An arginine near the start of the target chain stood out at this site, lying in a strand beside hydrophobic residues and lysine-bearing helices. The target was a plasmid stabilization protein from Candidatus Gottesmanbacteria, and the binder was an antibody Fv. All structures and binding outcomes here were computational predictions, with no experimental measurements behind them.

Target sequence: MRIFLSSSYIRAYKRKIRKNSQRAVTIKEKIKVFQTNPTNPILSLHKLKDEKQDVWSFSLERNLRILFVHIPEGVLFIHIGTHDEVY

Starting antibody: VH: EVQLVESGGGLVQPGGSLRLSCAASGFTLDDYRIHWVRQAPGKGLEWLGEIVAELDITDYADSVKGRFTISADTSKNTAYLQMNSLRAEDTAVYYCARSKINELFSRFDYWGQGTLVTVSS VL: DIQMTQSPSSLSASVGDRVTITCRASQDISKWLAWYQQKPGKAPKLLIYSASSLQSGVPSRFSGSGSGTDFTLTISSLQPEDFATYYCQQYRTLPYTFGQGTKVEIK

Folding the sequences together gives this model.
């Protein structure tokens, strides 16, 4: 499964890891889990309600998630943020 | 002055291992995928795999999956190709190239000059 | 995997000639095709991307056309520095794949 990154995701990601090197490590580890088995329970994968497009979410840490959509070529990460920022 | 410089090529016996480096200058790996592409003598070009260095996201061609590993060290602005279980058919010039990570379909705008790997008894 | 077939495999031409090279994809790749020039002992250099977009710094005598499965690189007036091998490459779907190359030689 190939992973694509939107410009919006990249900007949010850079903000989230600023002055937080441990978070960057955690994000890398969780993305590897996602690539290996996106249904791994530690990811708490789920589809968001009421979206025109099927938007999905998985957990990076207690209050940090990635939002993504499926595209023909793989998955596109569209946002990263806390519960309040993504919901 | 965007540059990519490969190094670490040489002569290795079948079954051996070798690590190639791709040192980037004039840009940071943060905003690019780094690709490895090889060219056997007198032959065409073969894409081997890619990495998004910032996130350690990798993809591989089937011909090398399980034998080759792409990695990166963003603090050194360098990507790596670890080649294991080398075979005679892995003899080639190995290039690295870049593409933008924020484009769904992005071209290889810059390539390194390549490093030769020879797998022979 | 998407197979890329170039034609011809080689050609001989004179300075000033119009040169046409074709590339066919085994599946629809939309416009996601690039053309590279490679000289002996050198890395490939990007000429054309998105089927018809000229890369910065590439002379306007190079042009590309096509979409879907059939693509063409044209050199309107061949120059001495254009004697090289040319490759097409699809970049829609992994693995990325290249044509086998077209060698353009001096007549």
């Amino acid at each position: 499964m190939r992973i694509f990154l939107s410009s919006s995701y990249i900007r949010a990601y850079k903000r989230k890891i600023r002055k937080n090197s441990q978070r960057a490590v955690t994000i890398k580890e969780k993305i590897k889990v996602f690539q290996t088995n996106p249904t791994n329970p530690i990811l708490s994968l789920h589809k968001l309600k009421d979206e025109k497009q099927d938007v999905w979410s998985f957990s990076l840490e207690r209050n940090l998630r990635i939002l993504f959509v499926h595209i023909p070529e793989g998955v596109l990460f569209i946002h990263i943020g806390t519960h309040d920022e993504v919901y | 002055e965007v540059q990519l410089v490969e190094s670490g090529g040489g002569l290795v016996q079948p079954g051996g291992s070798l690590r190639l480096s791709c040192a980037a200058s004039g840009f940071t790996l943060d905003d690019y995928r780094i690709h490895w592409v090889r060219q056997a003598p007198g032959k065409g070009l073969e894409w081997l795999g890619e990495i998004v260095a910032e996130l350690d996201i990798t993809d591989y061609a089937d011909s090398v999956k399980g034998r080759f590993t792409i990695s990166a060290d963003t603090s050194k602005n360098t990507a790596y190709l670890q080649m294991n279980s080398l075979r005679a058919e892995d003899t080639a010039v190995y290039y690295c190239a870049r593409s933008k990570i924020n484009e769904l379909f992005s071209r290889f705008d810059y390539w390194g000059q390549g490093t030769l790997v020879t797998v022979s008894s | 995997d998407i197979q890329m077939t170039q034609s011809p495999s080689s050609l001989s031409a004179s300075v000033g000639d119009r040169v046409t090279i074709t590339c066919r994809a085994s599946q629809d790749i939309s416009k996601w095709l690039a053309w590279y020039q490679q000289k002996p002992g050198k890395a490939p250099k990007l000429l054309i991307y998105s089927a018809s977009s000229l890369q910065s710094g590439v002379p306007s005598r190079f042009s590309g056309s096509g979409s879907g499965t059939d693509f063409t690189l044209t050199i309107s007036s061949l120059q001495p520095e254009d004697f090289a091998t040319y490759y097409c490459q699809q970049y829609r779907t992994l693995p990325y794949t290249f044509g086998q190359g077209t060698k353009v030689e001096i007549k």

Numbering runs sequentially along each chain. Residues marked heavy or light belong to the antibody, and all others to the target. The starting design served as the first lead.

## Mutant 1

Heavy R33W+I101V+L104W changed an arginine hydrogen-bonded to the Ile3 backbone, an isoleucine against Ile10 and a leucine against Phe4. With these edits applied, binding was predicted to weaken greatly. No reliable pose emerged. The lost hydrogen bond or the bulky tryptophans may have been responsible.

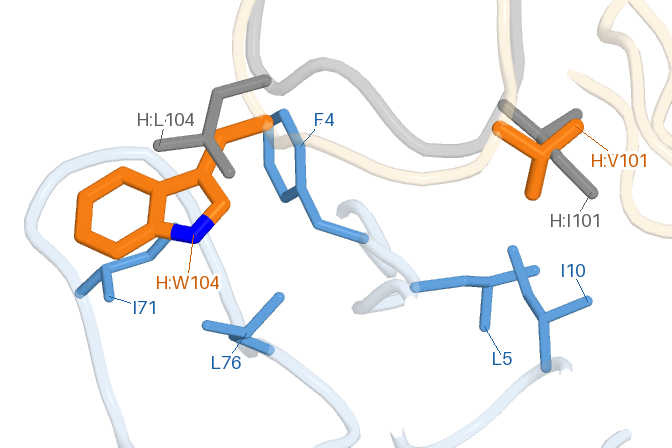
Heavy L104W and I101V near Phe4, Leu5 and Ile10, with old side chains gray, new ones orange and target residues blue. The close-ups each come from a single predicted structure, whose polar contacts are dashed; the text counts only contacts that most of the models share.

## Mutant 2

Heavy A53I + light L94Y altered an alanine with no lasting contact and a leucine resting on Arg2. This was likely a far poorer binder than the current lead. Its placement was uncertain, so crowding by the larger side chains remained a guess.

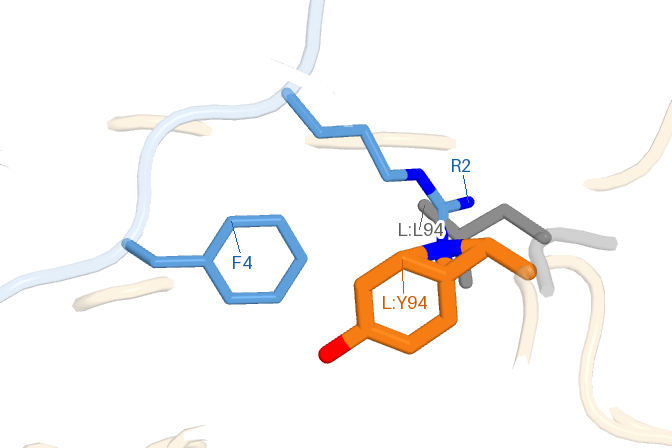
Light L94Y near Arg2 and Phe4.

## Mutant 3

Heavy D56Y + light L94D replaced an aspartate that lay against Lys28 and paired with Lys32, plus the leucine on Arg2. Given these edits, the mutant was expected to fall far short of the current lead. It had no dependable pose. An acid placed near Arg2 apparently did not compensate for what was removed.

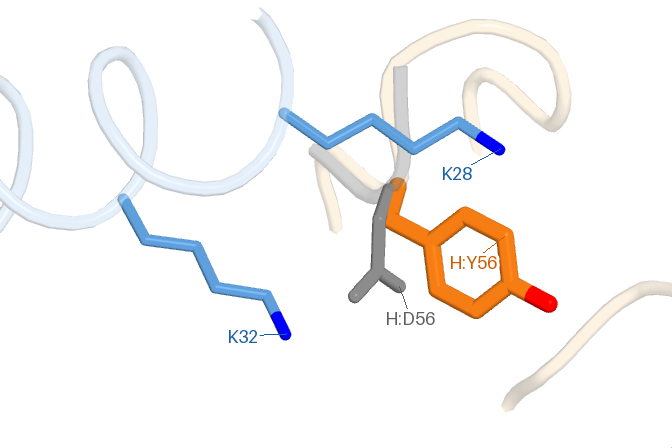
Heavy D56Y near Lys28 and Lys32.

## Mutant 4

Heavy V52S+L104I + light Y96G changed a valine grazing Leu5, the leucine on Phe4 and a tyrosine hydrogen-bonded to Arg2. The mutant was predicted to engage the target much less strongly than the current lead. Heavy Ile104 reached Phe4, Ile71 and Glu73, and heavy Asp30 paired with Lys14. However, heavy Ser52 and light Gly96 made no lasting contact, and heavy Glu54 lost its bond to Tyr13. Stripping the tyrosine from Arg2 was a plausible cost.

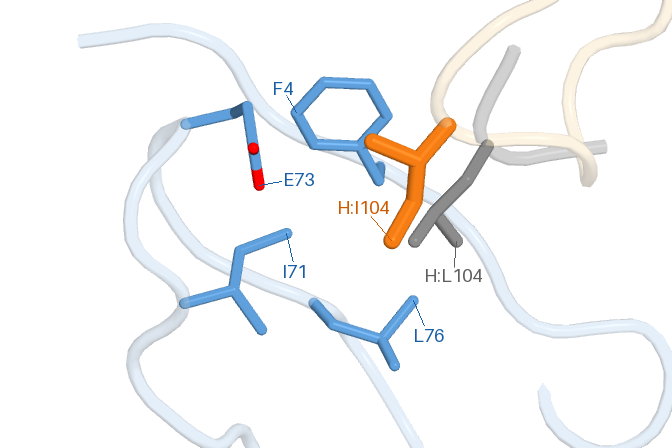
Heavy L104I near Phe4, Ile71 and Glu73.

## Mutant 5

Heavy E54S+N102D replaced a glutamate that lay against and hydrogen-bonded to Tyr13, and an asparagine bonded to Ser7. Carrying these edits, the antibody was predicted to bind better, and it became the current lead. Heavy Ser54 only brushed Tyr13 and Lys28, as heavy Asp102 did Leu5, Ser7 and Ile10. These faint contacts did not explain the gain.

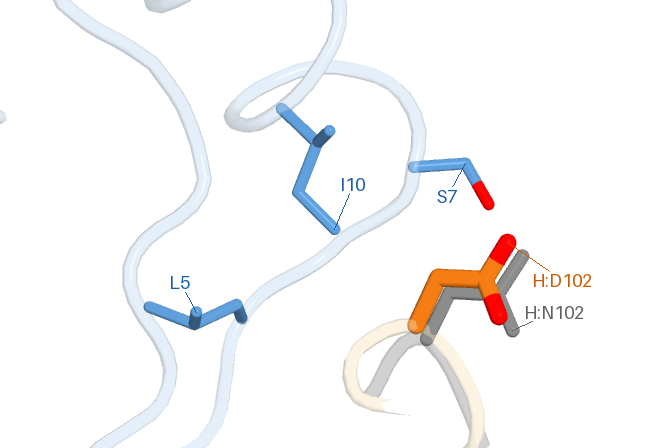
Heavy N102D near Leu5, Ser7 and Ile10.

## Mutant 6

Heavy D59W+L104Q changed an aspartate skimming Met1 and Arg2, and the leucine on Phe4. With these edits applied, binding was predicted to weaken. The tryptophan lay against Arg2, the glutamine stayed on Phe4, and heavy Ser54 gained a backbone hydrogen bond with Tyr13. Heavy Ile57 shifted from Ile31 to Gln35. A polar amide may have suited the Phe4 ring less well than leucine.

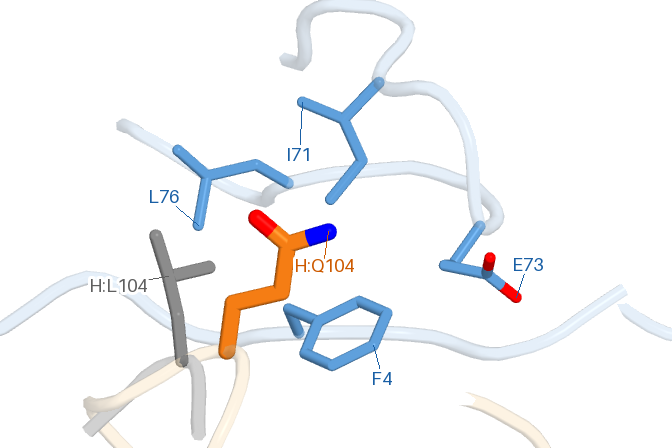
Heavy L104Q near Phe4, Ile71 and Glu73.

## Mutant 7

Heavy I57M + light Y96W replaced an isoleucine touching Ile3 and Ile31, and the tyrosine bonded to Arg2. This was likely a much poorer binder than the current lead. Methionine kept only Ile3, and tryptophan scarcely reached Arg2. Although heavy Asp59 paired with Arg2, heavy Arg33 lost its bond to Ile3 and heavy Phe105 left Glu73. The loss of hydrogen bonds along the strand probably mattered.

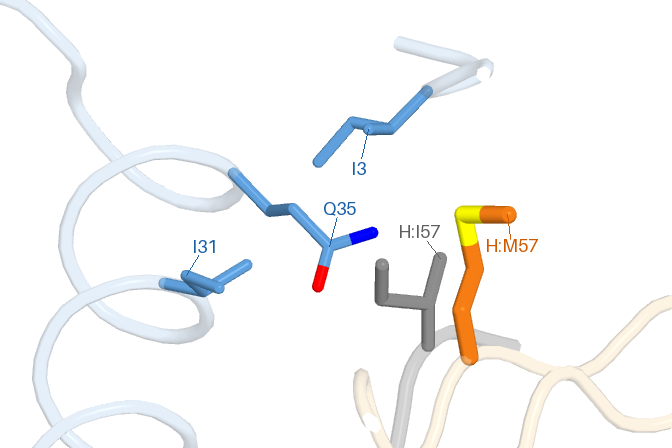
Heavy I57M near Ile3, Ile31 and Gln35.

## Mutant 8

Heavy L55M+D56N+F105A changed a leucine nestled among Leu5, Tyr13 and Ile31, the aspartate paired with Lys32, and the phenylalanine on Glu73. Given these edits, predicted binding fell far short of the current lead. Methionine touched Leu5, Tyr9 and Tyr13, asparagine lay against Lys28 with no salt bridge, and alanine made no lasting contact. Losing either the charge or the packing could have hurt.

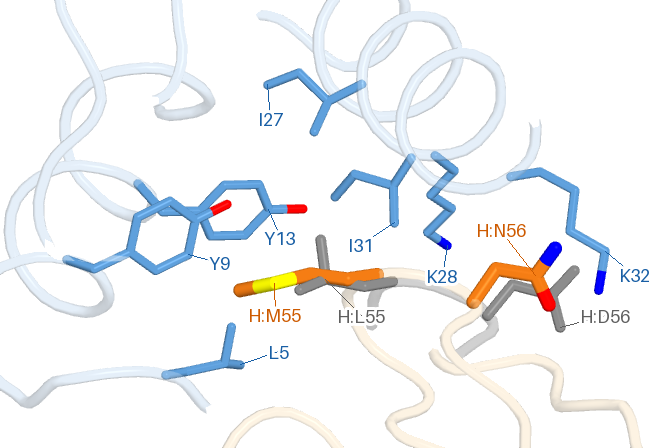
Heavy L55M and D56N near Leu5, Tyr9, Tyr13, Lys28, Ile31 and Lys32.

## Mutant 9

Heavy L55D + light R92H replaced that same leucine and an arginine salt-bridged to Glu73. Modelled engagement was far weaker than for the current lead, and no trustworthy pose was found. Burying a carboxylate among hydrophobic residues is costly, and the shorter, mostly neutral histidine was probably a poor partner for Glu73.

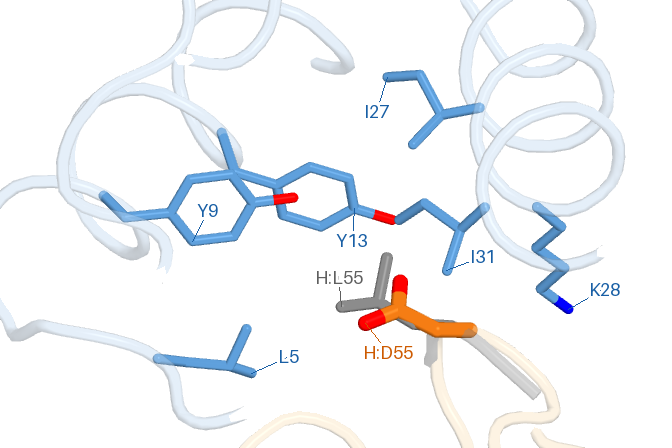
Heavy L55D, laid onto the earlier design's pose, near Leu5, Tyr13 and Ile31.

## Mutant 10

Heavy R33Q + light R92Y removed the arginines that held the Ile3 backbone and Glu73. Carrying these edits, the antibody was expected to bind far worse than the current lead. Its position was unresolved. Both replacements can form hydrogen bonds, but may have lacked the necessary reach or charge.

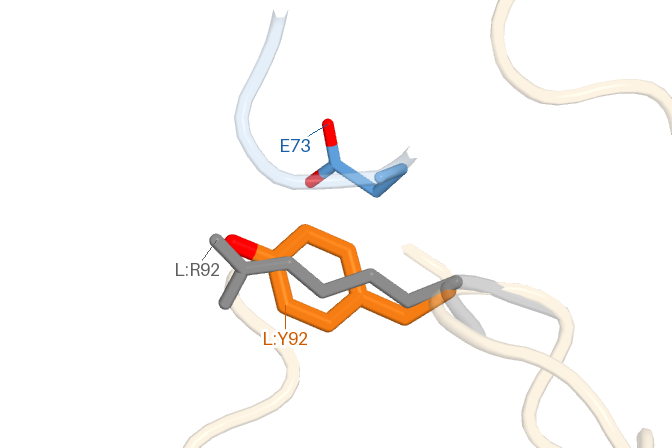
Light R92Y, laid onto the earlier design's pose, near Glu73.

## Mutant 11

Heavy R33G+F105L changed the arginine bonded to Ile3 and the phenylalanine on Glu73. With these edits applied, predicted binding weakened sharply. The antibody adopted a different pose, with the glycine out of steady contact and the leucine making a backbone hydrogen bond with Arg2. The original residues may have helped fix its orientation.

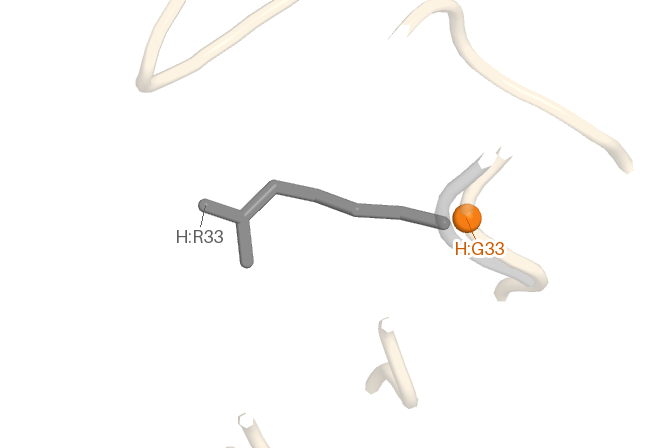
Heavy R33G, with the old binder laid onto the new pose and no target residue near enough to draw.

## Mutant 12

Heavy R33N+E50F replaced the same arginine and a glutamate salt-bridged to Arg2. This was likely a far poorer binder than the current lead, and it found no convincing pose. Heavy Arg33 had sat close to the like charge of Arg2, but any relief from that repulsion was apparently outweighed by the lost polar bonds.

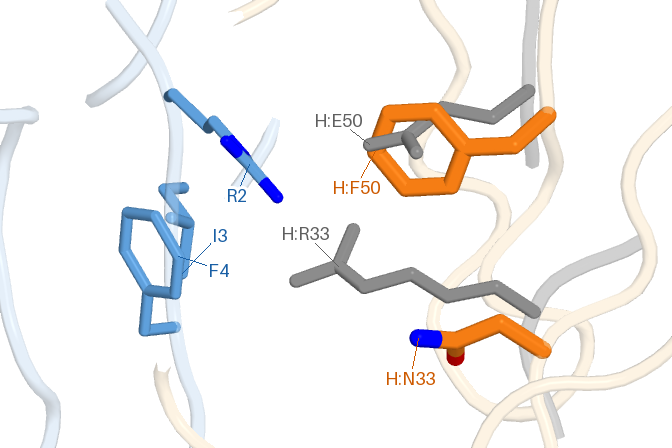
Heavy R33N and E50F near Arg2, Ile3 and Phe4.

## Mutant 13

Heavy S54R+D59Q+L104Y changed the serine brushing Tyr13 and Lys28, the aspartate skimming Met1 and Arg2, and the leucine on Phe4. Given these edits, the mutant was expected to fall well below the current lead. Glutamine touched Arg2 and bonded to the Met1 backbone, while tyrosine met Phe4 and Ile71 and bonded to Glu73. The arginine lay against Tyr13 and Lys14, where repulsion from the lysine may have outweighed those additions.

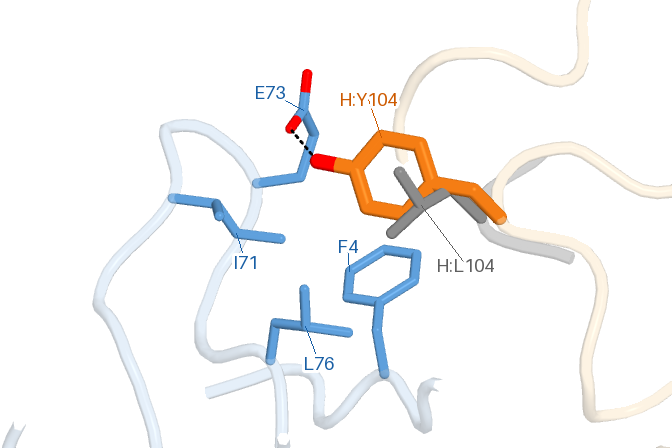
Heavy L104Y near Phe4, Ile71 and Glu73.

## Mutant 14

Heavy L55S + light R92E replaced the leucine among Leu5, Tyr13 and Ile31, and the arginine paired with Glu73. The mutant was predicted to engage the target far less strongly than the current lead. No pose was reliable. Serine probably left the hydrophobic patch uncovered, while glutamate would face a like charge.

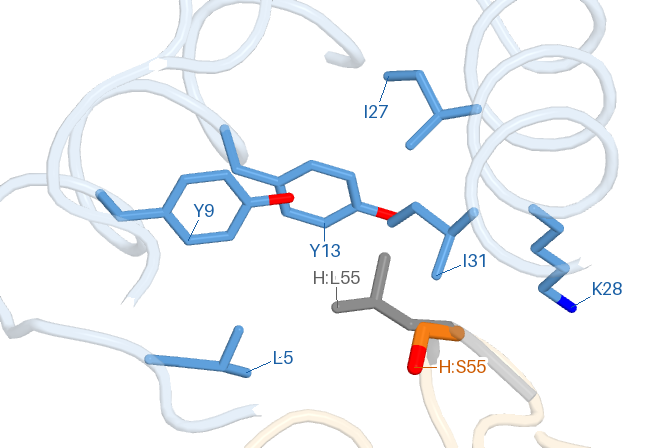
Heavy L55S, laid onto the earlier design's pose, near Leu5, Tyr13 and Ile31.

## Mutant 15

Heavy D59N+I101L changed the aspartate near Met1 and Arg2, and the isoleucine against Leu5 and Ile10. Carrying these edits, the antibody was predicted to bind better and became the current lead. Asparagine grazed Met1, Arg2 and Gln35, leucine kept both hydrophobic partners, and heavy Ser54 gained a backbone hydrogen bond with Tyr13. A subtly better fit was plausible, though neither edit could be credited alone.

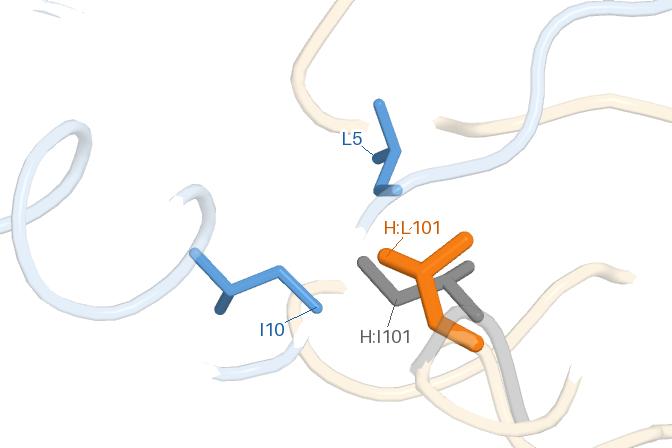
Heavy I101L near Leu5 and Ile10.

## Mutant 16

Heavy I57V+E103Q+L104I changed the isoleucine on Ile3 and Ile31, a glutamate with no lasting contact, and the leucine on Phe4. With these edits applied, binding was predicted to strengthen, and all were kept. Valine met Ile3 and Gln35, glutamine brushed Phe4, and isoleucine spanned Phe4, Ile71 and Glu73. Heavy Leu55 traded Leu5 and Tyr13 for Ile3 and Phe77, while heavy Ser54 exchanged its bond with Tyr13 for packing. Broader hydrophobic coverage may have helped. Heavy L104I had also appeared in mutant 4, which suggested that the accompanying edits mattered.

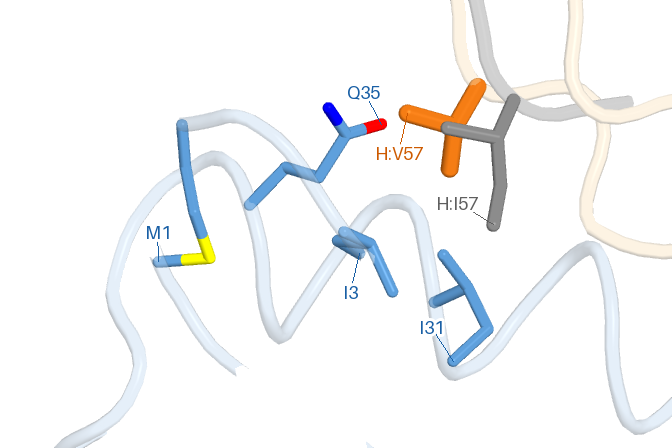
Heavy I57V near Ile3, Ile31 and Gln35.

## What the predictions favored

Mutant 16 was the best design overall, with a confidently modelled interface and far better predicted binding than the start. It carried heavy E54S+I57V+D59N+I101L+N102D+E103Q+L104I and an unchanged light chain.

Final antibody: VH: EVQLVESGGGLVQPGGSLRLSCAASGFTLDDYRIHWVRQAPGKGLEWLGEIVASLDVTNYADSVKGRFTISADTSKNTAYLQMNSLRAEDTAVYYCARSKLDQIFSRFDYWGQGTLVTVSS VL: DIQMTQSPSSLSASVGDRVTITCRASQDISKWLAWYQQKPGKAPKLLIYSASSLQSGVPSRFSGSGSGTDFTLTISSLQPEDFATYYCQQYRTLPYTFGQGTKVEIK

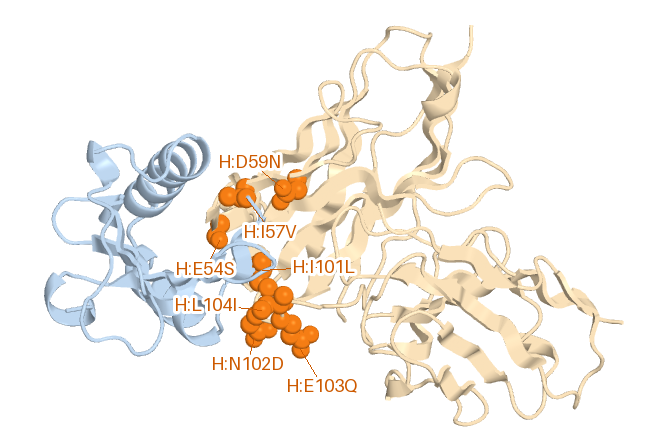
The whole final complex, with the target pale blue, the binder pale orange and side chains differing from the start as orange spheres.

Because edits always came in groups, the preferences at single positions remained inferences. The predictions favored surrounding Arg2 with an acid at heavy 50, a tyrosine at light 96 and a leucine at light 94. They also favored arginine at heavy 33 for the Ile3 backbone, arginine at light 92 and phenylalanine at heavy 105 for Glu73, and aspartate at heavy 31 for Lys14.

The hydrophobic surface was best served by branched aliphatic side chains: heavy Leu55 and Val57 around Ile3, heavy Leu101 on Leu5, and heavy Ile104 on Phe4 and Ile71. Small polar residues suited the margins, with heavy Ser54 at Tyr13, heavy Asp56 at Lys28 and heavy Asp102 at Ser7.

The predictions argued against removing the polar anchors, placing like charges beside Lys14 or Glu73, making heavy 55 polar, or swapping in large aromatics, even where these added contacts.